# Side-chain substitutions in a minibinder against a Thermoprotei N-acetyltransferase domain protein

The starting design is a 70-residue minibinder that rests mainly on two helices. Helix 1 lies against target Y41, W42 and Y155, while helix 3 runs past target Y41 and R45 towards R32 and L25. The target is an N-acetyltransferase domain-containing protein from Thermoprotei. All structures and binding outcomes here are predicted, and none is measured.

Target sequence: MESLEEDSSSLLKVRVRIATPTDKLAVVRILRKSFTGSYRYWSIRDMDETLVLVAELGNRVVGVAEVYTSFVEGYGKVGVVYFLAVDREYRGMGIGRTLVLEAEKLFKRERCLYSAASTVASNTASQRLFRSLGYSLFTRENRVYWDLVDALSAYEDDVVMAKKL

Starting design: MFFFSSSDFRRNRYRRQFVALIFELLERGAFDDFYDTLPASEQALFLEYKAEVELFEALSAEDEEEEEEQ

Predicted structure:
């Protein structure tokens, strides 16, 4: 609400906003560099089926989150962080964290009861990030994984990460 | 708000797994071997999915190349 001083001090702060069509090329570049195979294919193809958030540093797009909501019996409305990517040259600046926190604010406004995401076992960076944000992690031996796998489209993923909002 | 339930467009589990298989086979160079194991009716469908994937990937890569030439 309070307007920022729109001077040079904002050049070092990450700002998150909803993507516009003029962001498409920058977003596609980040996604293609962040994912391969089917993950890359769906991350780009599903931009039109999700709400796309971008993180900016100055006037440069440096991060992307694709989010949506889904109703899950037993869980109510679940906010899904579908894809999350940060420009490799801008890692270590809390950009991924900021994107997830902004997504959670949107999920709360949409009256989601949970926020969830999924990843592969080898993606320890993602697991650490979500755990640091208070998410619990569930693998296939846990019922929660199976309860959420369809809503998350997590058919290739090993770990479901979920947090009650 | 712009959020809407998107669970319906995510229901196609077979399509998601099929695309994942196509990418894995292409990365390993095993597409032809697997393709040859399929009945003829399934071969036609498999080729349609492969062509769709390859076209989409080519279009997104061309966008990236044009940006670099600027």
């Amino acid at each position: 609400m309070e307007s920022l001083e729109e001077d040079s001090s904002s050049l070092l702060k990450v700002r998150v906003r909803i993507a516009t069509p003029t962001d498409k090329l920058a977003v596609v570049r980040i996604l293609r560099k962040s994912f391969t195979g089917s993950y890359r294919y769906w991350s780009i193809r599903d931009m039109d089926e999700t709400l796309v958030l971008v993180a900016e540093l100055g006037n440069r797009v440096v991060g992307v989150a694709e989010v949506y909501t889904s109703f899950v019996e037993g869980y109510g409305k679940v906010g899904v962080v579908y894809f999350l990517a940060v420009d490799r040259e801008y890692r270590g600046m809390g950009i991924g964290r900021t994107l997830v926190l902004e997504a959670e604010k949107l999920f709360k406004r949409e009256r989601c009861l949970y926020s969830a995401a999924s990843t592969v076992a080898s993606n320890t960076a993602s697991q650490r990030l979500f755990r640091s944000l208070g998410y619990s992690l569930f693998t296939r031996e846990n019922r929660v994984y199976w309860d959420l796998v369809d809503a998350l489209s997590a058919y290739e993923d090993d770990v479901v990460m979920a947090k009650k909002l | 708000m712009f959020f809407f339930s998107s669970s319906d467009f995510r229901r196609n589990r077979y399509r998601r797994q099929f695309v994942a298989l196509i990418f894995e086979l292409l990365e390993r160079g095993a597409f032809d071997d697997f393709y040859d194991t399929l009945p003829a009716s399934e071969q036609a469908l498999f080729l349609e999915y492969k062509a769709e994937v390859e076209l989409f990937e080519a279009l997104s890569a061309e966008d990236e190349e044009e940006e670099e030439e600027q």

Each step modifies the current lead, the best design so far, and is compared with it. Residues belong to the binder unless marked as the target's.

## 1. R10W

R10, in helix 1, only grazes target D150 and Y155. With tryptophan there, predicted affinity is essentially unchanged, and the starting design remains the lead. The indole finds no stable partner, suggesting that this position contributes little.

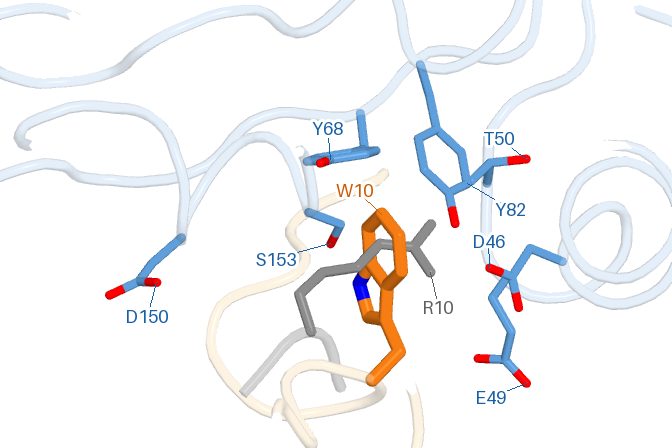
R10W near target D150 and S153, with the old side chain gray, the new one orange and target residues blue. Dashes in these pictures mark polar contacts in a single prediction; the discussion ignores those that don't recur across predictions.

## 2. R16L, E52M and A61E

R16 packs against target W42 and Y155, forms a salt bridge with target D46 and hydrogen-bonds to target Y82. In helix 3, E52 pairs with target R45, and A61 brushes target R32.

Predicted affinity decreases sharply, and the variant is dropped. It has no reliable pose to inspect. Leucine and methionine cannot form salt bridges, a plausible cost, but the substitutions cannot be judged separately.

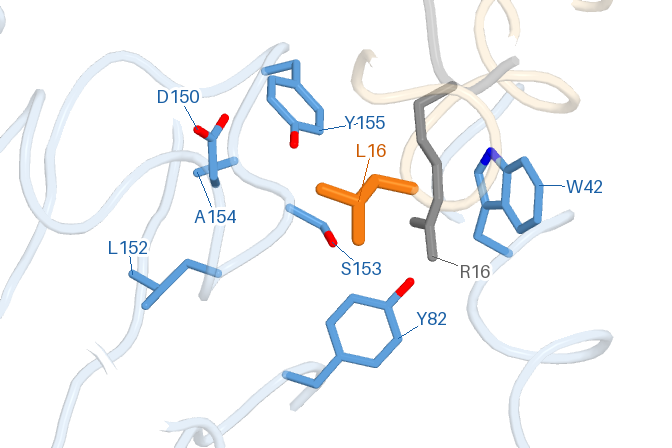
R16L, laid onto the earlier design's pose, near target W42, Y82 and Y155.

## 3. F56Y

F56, in helix 3, sits against target Y41, I44 and R45. Adding a hydroxyl increases predicted affinity, making this variant the current lead.

Y56 retains target Y41 and R45 but leaves I44. Further along, E64 and E67 gain salt bridges with target K33 and R29, and E66 meets target L25. Tyrosine may suit this partly polar surface and seat the helix's acidic end better.

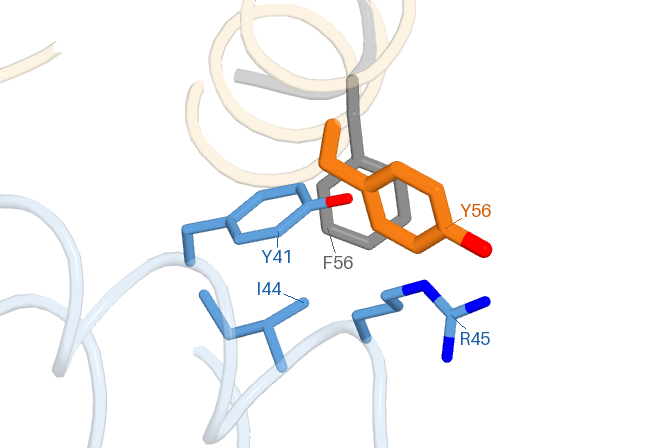
F56Y beside target Y41, I44 and R45.

## 4. R16H, F23Y and Y56F

R16 holds its polar links to target D46 and Y82, F23 in helix 1 covers target G37, S38 and Y41, and Y56 lies on target Y41 and R45. The combination decreases predicted affinity and is set aside.

H16 keeps the aromatic neighbours without the polar links, Y23 covers the same patch, and F56 meets target R40, Y41 and I44. The pose shifts, separating E57 and S60 from target R32. Reversing the previous gain probably contributes.

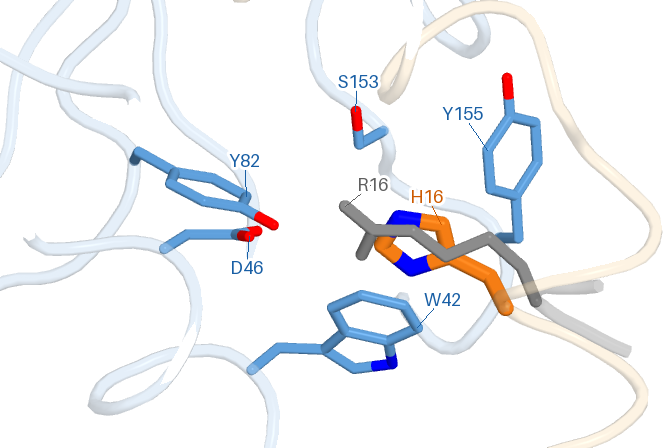
R16H among target W42, D46, Y82 and Y155.

## 5. N12K

N12, in helix 1, has no persistent contact with the target. Lysine leaves predicted affinity about level, so the lead stands. K12 packs against target S153 and hydrogen-bonds to it, but an exposed bond may gain little over bonding with water.

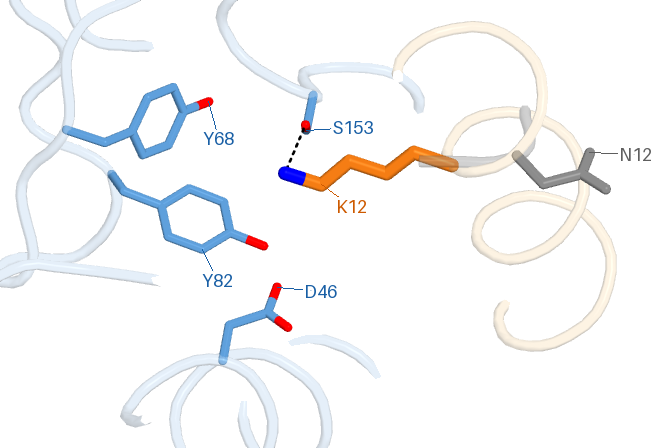
N12K near target S153.

## 6. F3P, L47A and S60T

F3, in the N-terminal loop, rests on target T69 and E110. In helix 3, L47 makes no lasting target contact, while S60 hydrogen-bonds to target R32 and packs against it and target I44.

A decrease in predicted affinity follows, and none is retained. P3 and A47 lack stable contacts, whereas T60 preserves the serine's interactions and adds target V28. D63 loses target K24 and V28. Either the detached loop or the disturbed helix could be responsible.

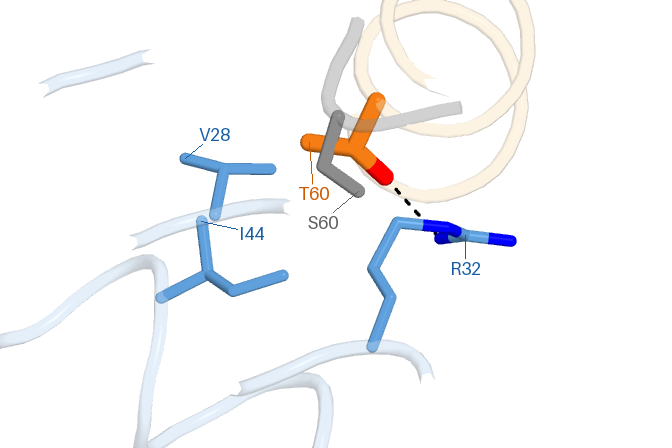
S60T beside target V28, R32 and I44.

## 7. S60Y

Tyrosine replaces the small serine that fits against target R32 and I44. Predicted affinity decreases, and S60 stays.

The ring lies instead on target K24, L25 and V28. E57 loses its salt bridge with target R32, and D63 its bridge with target K24. The added bulk appears to disrupt neighbouring charge pairs.

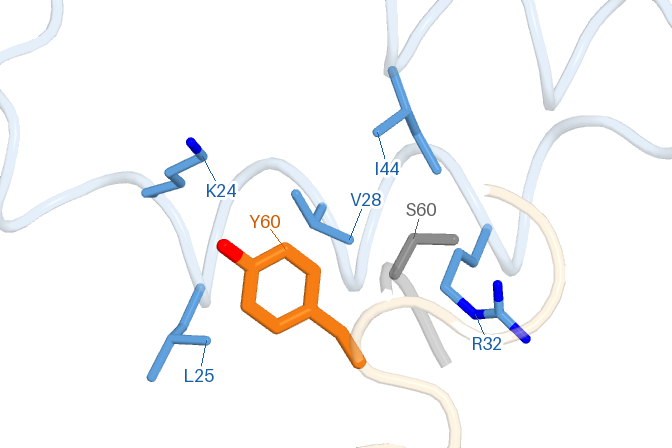
S60Y with target K24, L25, V28, R32 and I44.

## 8. S5R, F23H and A61E

S5, in the loop, and A61 lightly touch target T69 and R32 respectively, while F23 covers target G37, S38 and Y41. The result is a large decrease in predicted affinity, and the lead is unchanged.

No dependable pose emerges. Polar histidine may be a poor replacement for the phenyl ring, although A61E, shared with step 2, is also suspect.

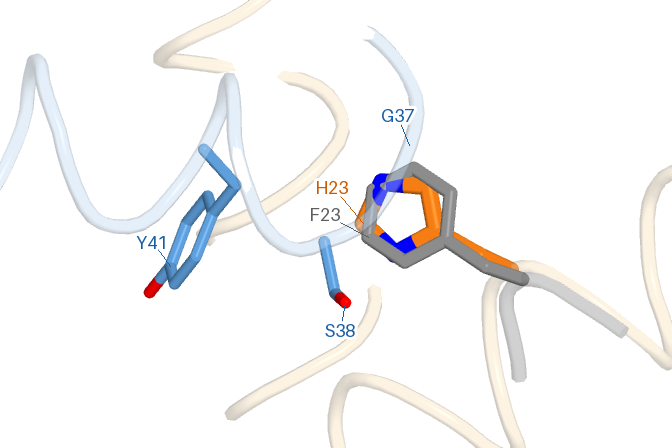
F23H at target G37, S38 and Y41.

## 9. R16H, F18V and Y49E

R16 contacts target W42, D46, Y82 and Y155. Neither F18 in helix 1 nor Y49 in helix 3 consistently touches the target. Predicted affinity increases, and all three substitutions enter the current lead.

H16 packs against target W42 and Y155 and hydrogen-bonds to W42. V18 remains out of contact, E49 skims target Y41, and F4 gains packing on target Y68. The arginine's salt bridge is evidently dispensable here. Histidine may fit well among the aromatic rings, but it also featured in step 4 and cannot take sole credit.

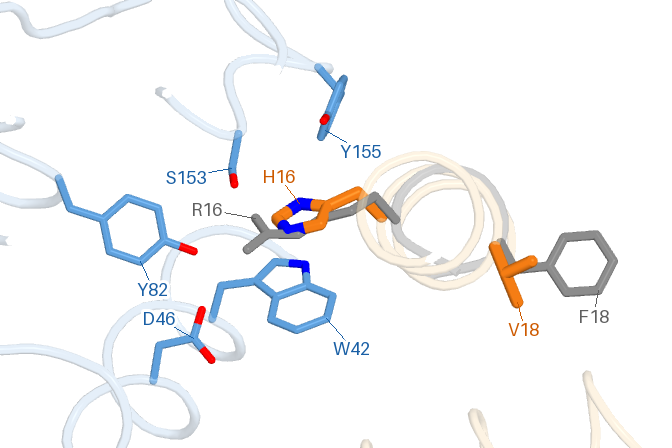
R16H and F18V, with target W42, D46, Y82 and Y155.

## 10. N12P

In the current lead, N12 hydrogen-bonds to target S153. Proline decreases predicted affinity and is not kept.

P12 merely brushes target Y155. Despite new contacts nearer the N-terminus, F9 leaves target D150 and A151, and A20 leaves target E156. Proline lacks both a polar side chain and a backbone NH, so it probably distorts helix 1 as well as removing the bond.

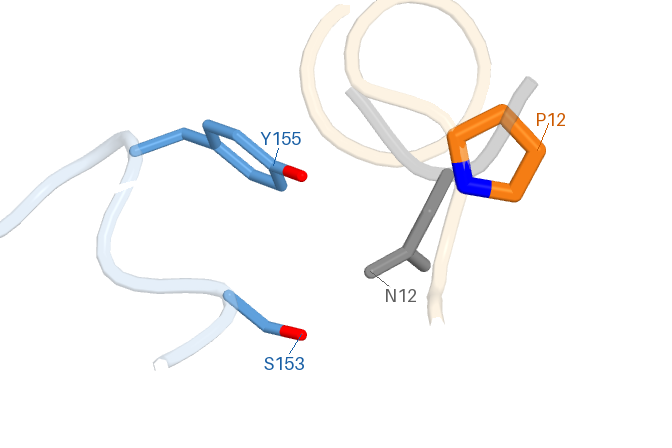
N12P near target S153 and Y155.

## 11. F4T, A20R and E52F

F4, in the loop, packs against target Y68, and A20, in helix 1, against target E156. E52 now only skirts target Y41 and R45. Predicted affinity decreases steeply, leaving the lead in place.

T4 scarcely reaches target T69 and F71, R20 meets target E156 without a salt bridge, and F52 lies on target Y41 and R45. The pose moves, breaking the bonds from E57 and S60 to target R32. New contacts around target Y41 apparently fail to compensate.

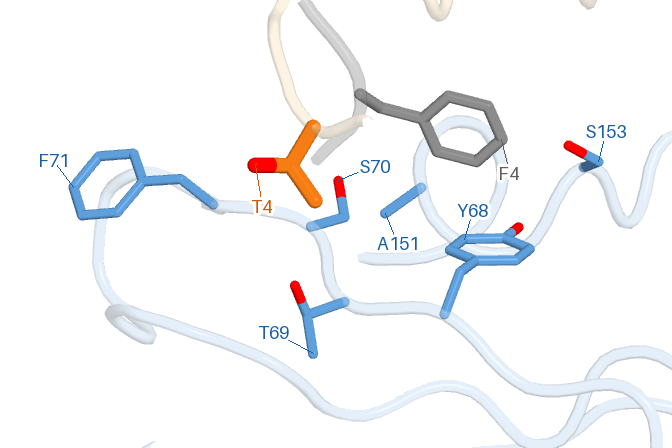
F4T near target Y68, T69 and F71.

## 12. F4Y and E52P

F4 again starts against target Y68, and E52 at the fringe of target Y41 and R45. This pair decreases predicted affinity and is discarded.

Y4 makes only glancing contact with target T69 and K77 as the loop rearranges, and P52 touches target Y41. The bridge from E57 to target R32 disappears, along with the packing of S60. Proline may deform helix 3, though the loop change could also matter.

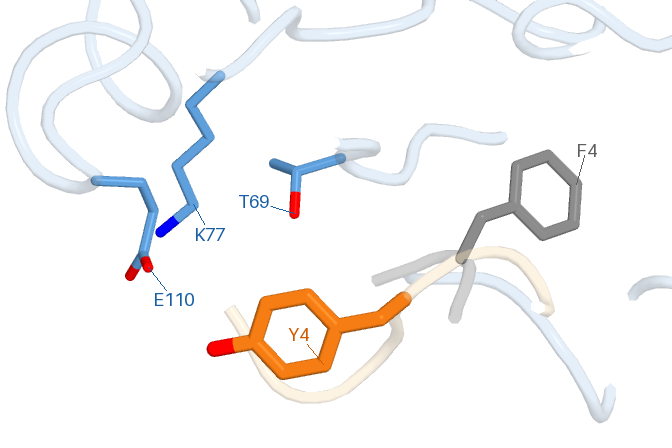
F4Y, with the old binder laid onto the new pose, near target T69, K77 and E110.

## 13. F3I, F23V and E57N

F3 now just grazes target T69, F23 spans target G37, S38 and Y41, and E57 in helix 3 pairs with target R32 and R40. Predicted affinity decreases greatly, so the lead holds.

I3 has no stable contact, V23 falls short of target Y41, and neutral N57 only brushes target R32. Losing aromatic packing and salt bridges together is the likely cost.

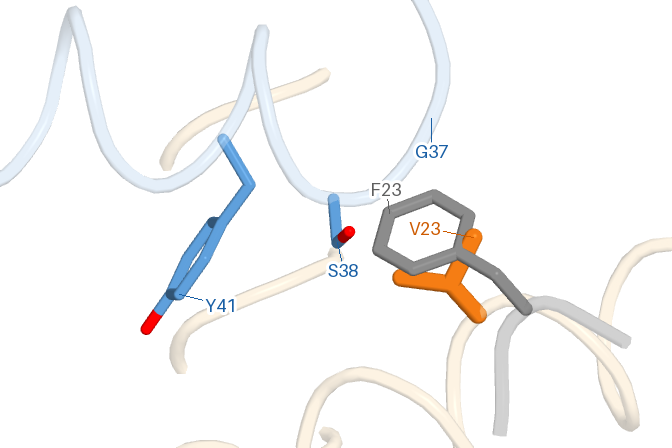
F23V at target G37, S38 and Y41.

## 14. N12K and Y14T

N12 hydrogen-bonds to target S153, whereas Y14, also in helix 1, has no regular target contact. Together the substitutions increase predicted affinity, giving a new current lead.

K12 keeps the bond to target S153, adds one to the backbone of target D150 and packs against target Y155. T14 stays clear of the target. Lysine's reach may help, but it was neutral in step 5, so the benefit could depend on Y14T or on the substitutions from step 9.

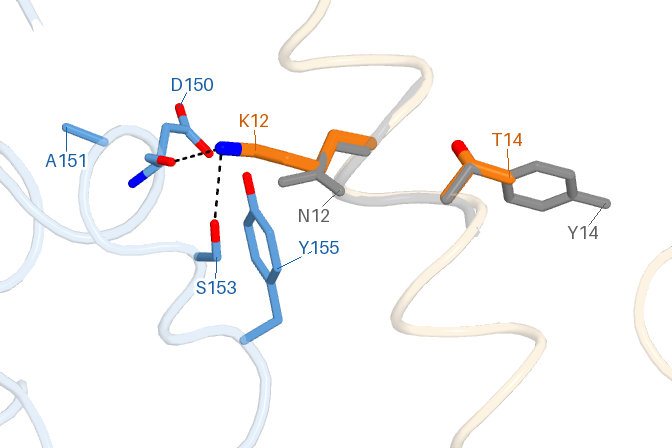
N12K and Y14T, with target D150, S153 and Y155.

## 15. Y56F and S60Y

Y56 lies against target Y41 and R45, and S60 against target R32 and I44. Changing both brings a large decrease in predicted affinity, and neither is adopted.

F56 regains target I44, while Y60 packs against target V28, R32 and I44 and bonds to R32 through the backbone. Yet the salt bridges from E57 to target R32 and from D63 to target K24 break, as in step 7. The penalties of bulk at 60 and a missing hydroxyl at 56 may accumulate.

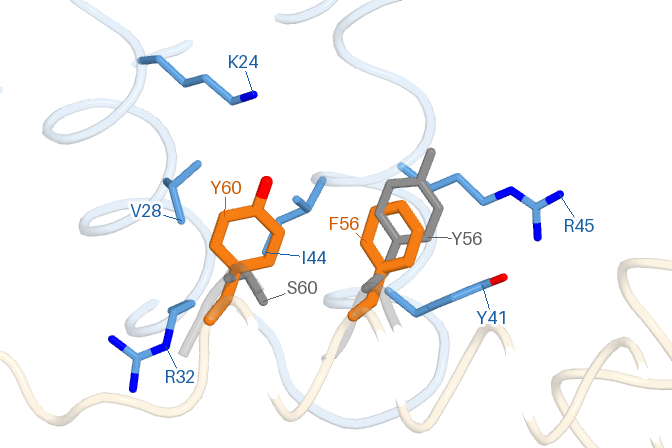
S60Y and Y56F with target V28, R32, Y41, I44 and R45.

## 16. E62D

E62, in helix 3, makes no sustained target contact. Shortening it decreases predicted affinity, so glutamate remains.

D62 is likewise out of contact, but D63 loses its bridge to target K24, and E67 its packing on target L25 and R29. Aspartate favors helices less than glutamate does and may loosen this segment.

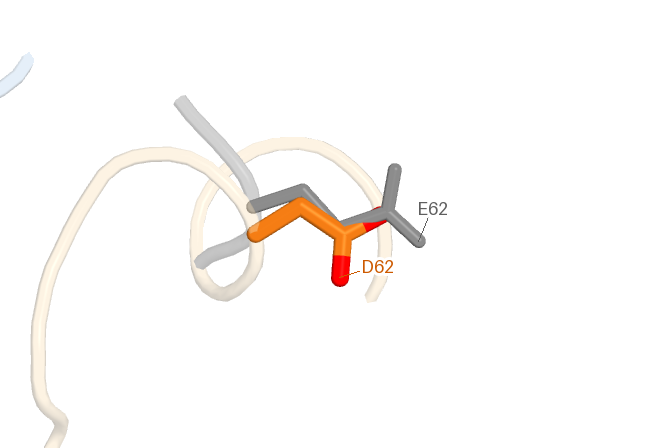
E62D, with no target residue close enough to draw.

## 17. F23Y, Y56F and S60Y

F23 covers target G37, S38 and Y41, Y56 meets target Y41 and R45, and S60 adjoins target R32 and I44. Predicted affinity decreases, and the variant is not taken forward.

Y23 keeps the same partners, F56 turns to target R40, Y41 and I44, and Y60 makes the contacts seen in step 15. As the pose shifts, K12 loses target D150 and Y155, and E57 loses target R32. Adding F23Y softens the decrease seen in step 15, for reasons the contacts do not reveal.

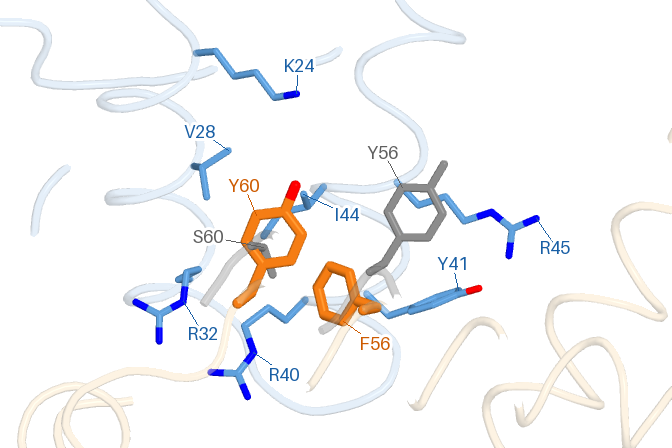
S60Y and Y56F with target R32, R40, Y41 and I44.

## The final design and what the target favors

The best design is the lead from step 14, carrying N12K, Y14T, R16H, F18V, Y49E and F56Y. Its interface is confidently modelled, and its predicted affinity is far above that of the starting design.

Final design: MFFFSSSDFRRKRTRHQVVALIFELLERGAFDDFYDTLPASEQALFLEEKAEVELYEALSAEDEEEEEEQ

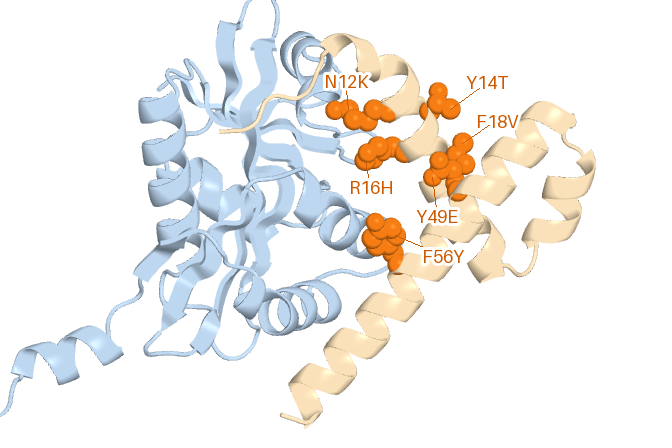
The final complex, with the target pale blue, the binder pale orange and side chains that differ from the start as orange spheres.

The predictions favor rings against the target's aromatic patch: H16 at target W42 and Y155, and F23 and Y56 at target Y41, supported by nonpolar V19 and V53. Tyrosine over phenylalanine at 56 is the only gain isolated to one substitution. Position 12 suits a hydrogen-bonding side chain directed at target S153. The loop's M1 and phenylalanines supply further packing around target L51, Y68 and T69.

Along helix 3, the predictions favor acidic side chains at 57, 63, 64, 67 and 68, facing target K24, R29, R32, K33 and R40, with a small serine at 60 and helix-favoring glutamate at 62. They disfavor tyrosine at 60, proline at 12 and, on evidence from combined substitutions only, valine or histidine at 23 and proline at 52. Above all, they argue against disturbing the pairing of E57 with target R32, whose loss repeatedly accompanies decreased predicted affinity.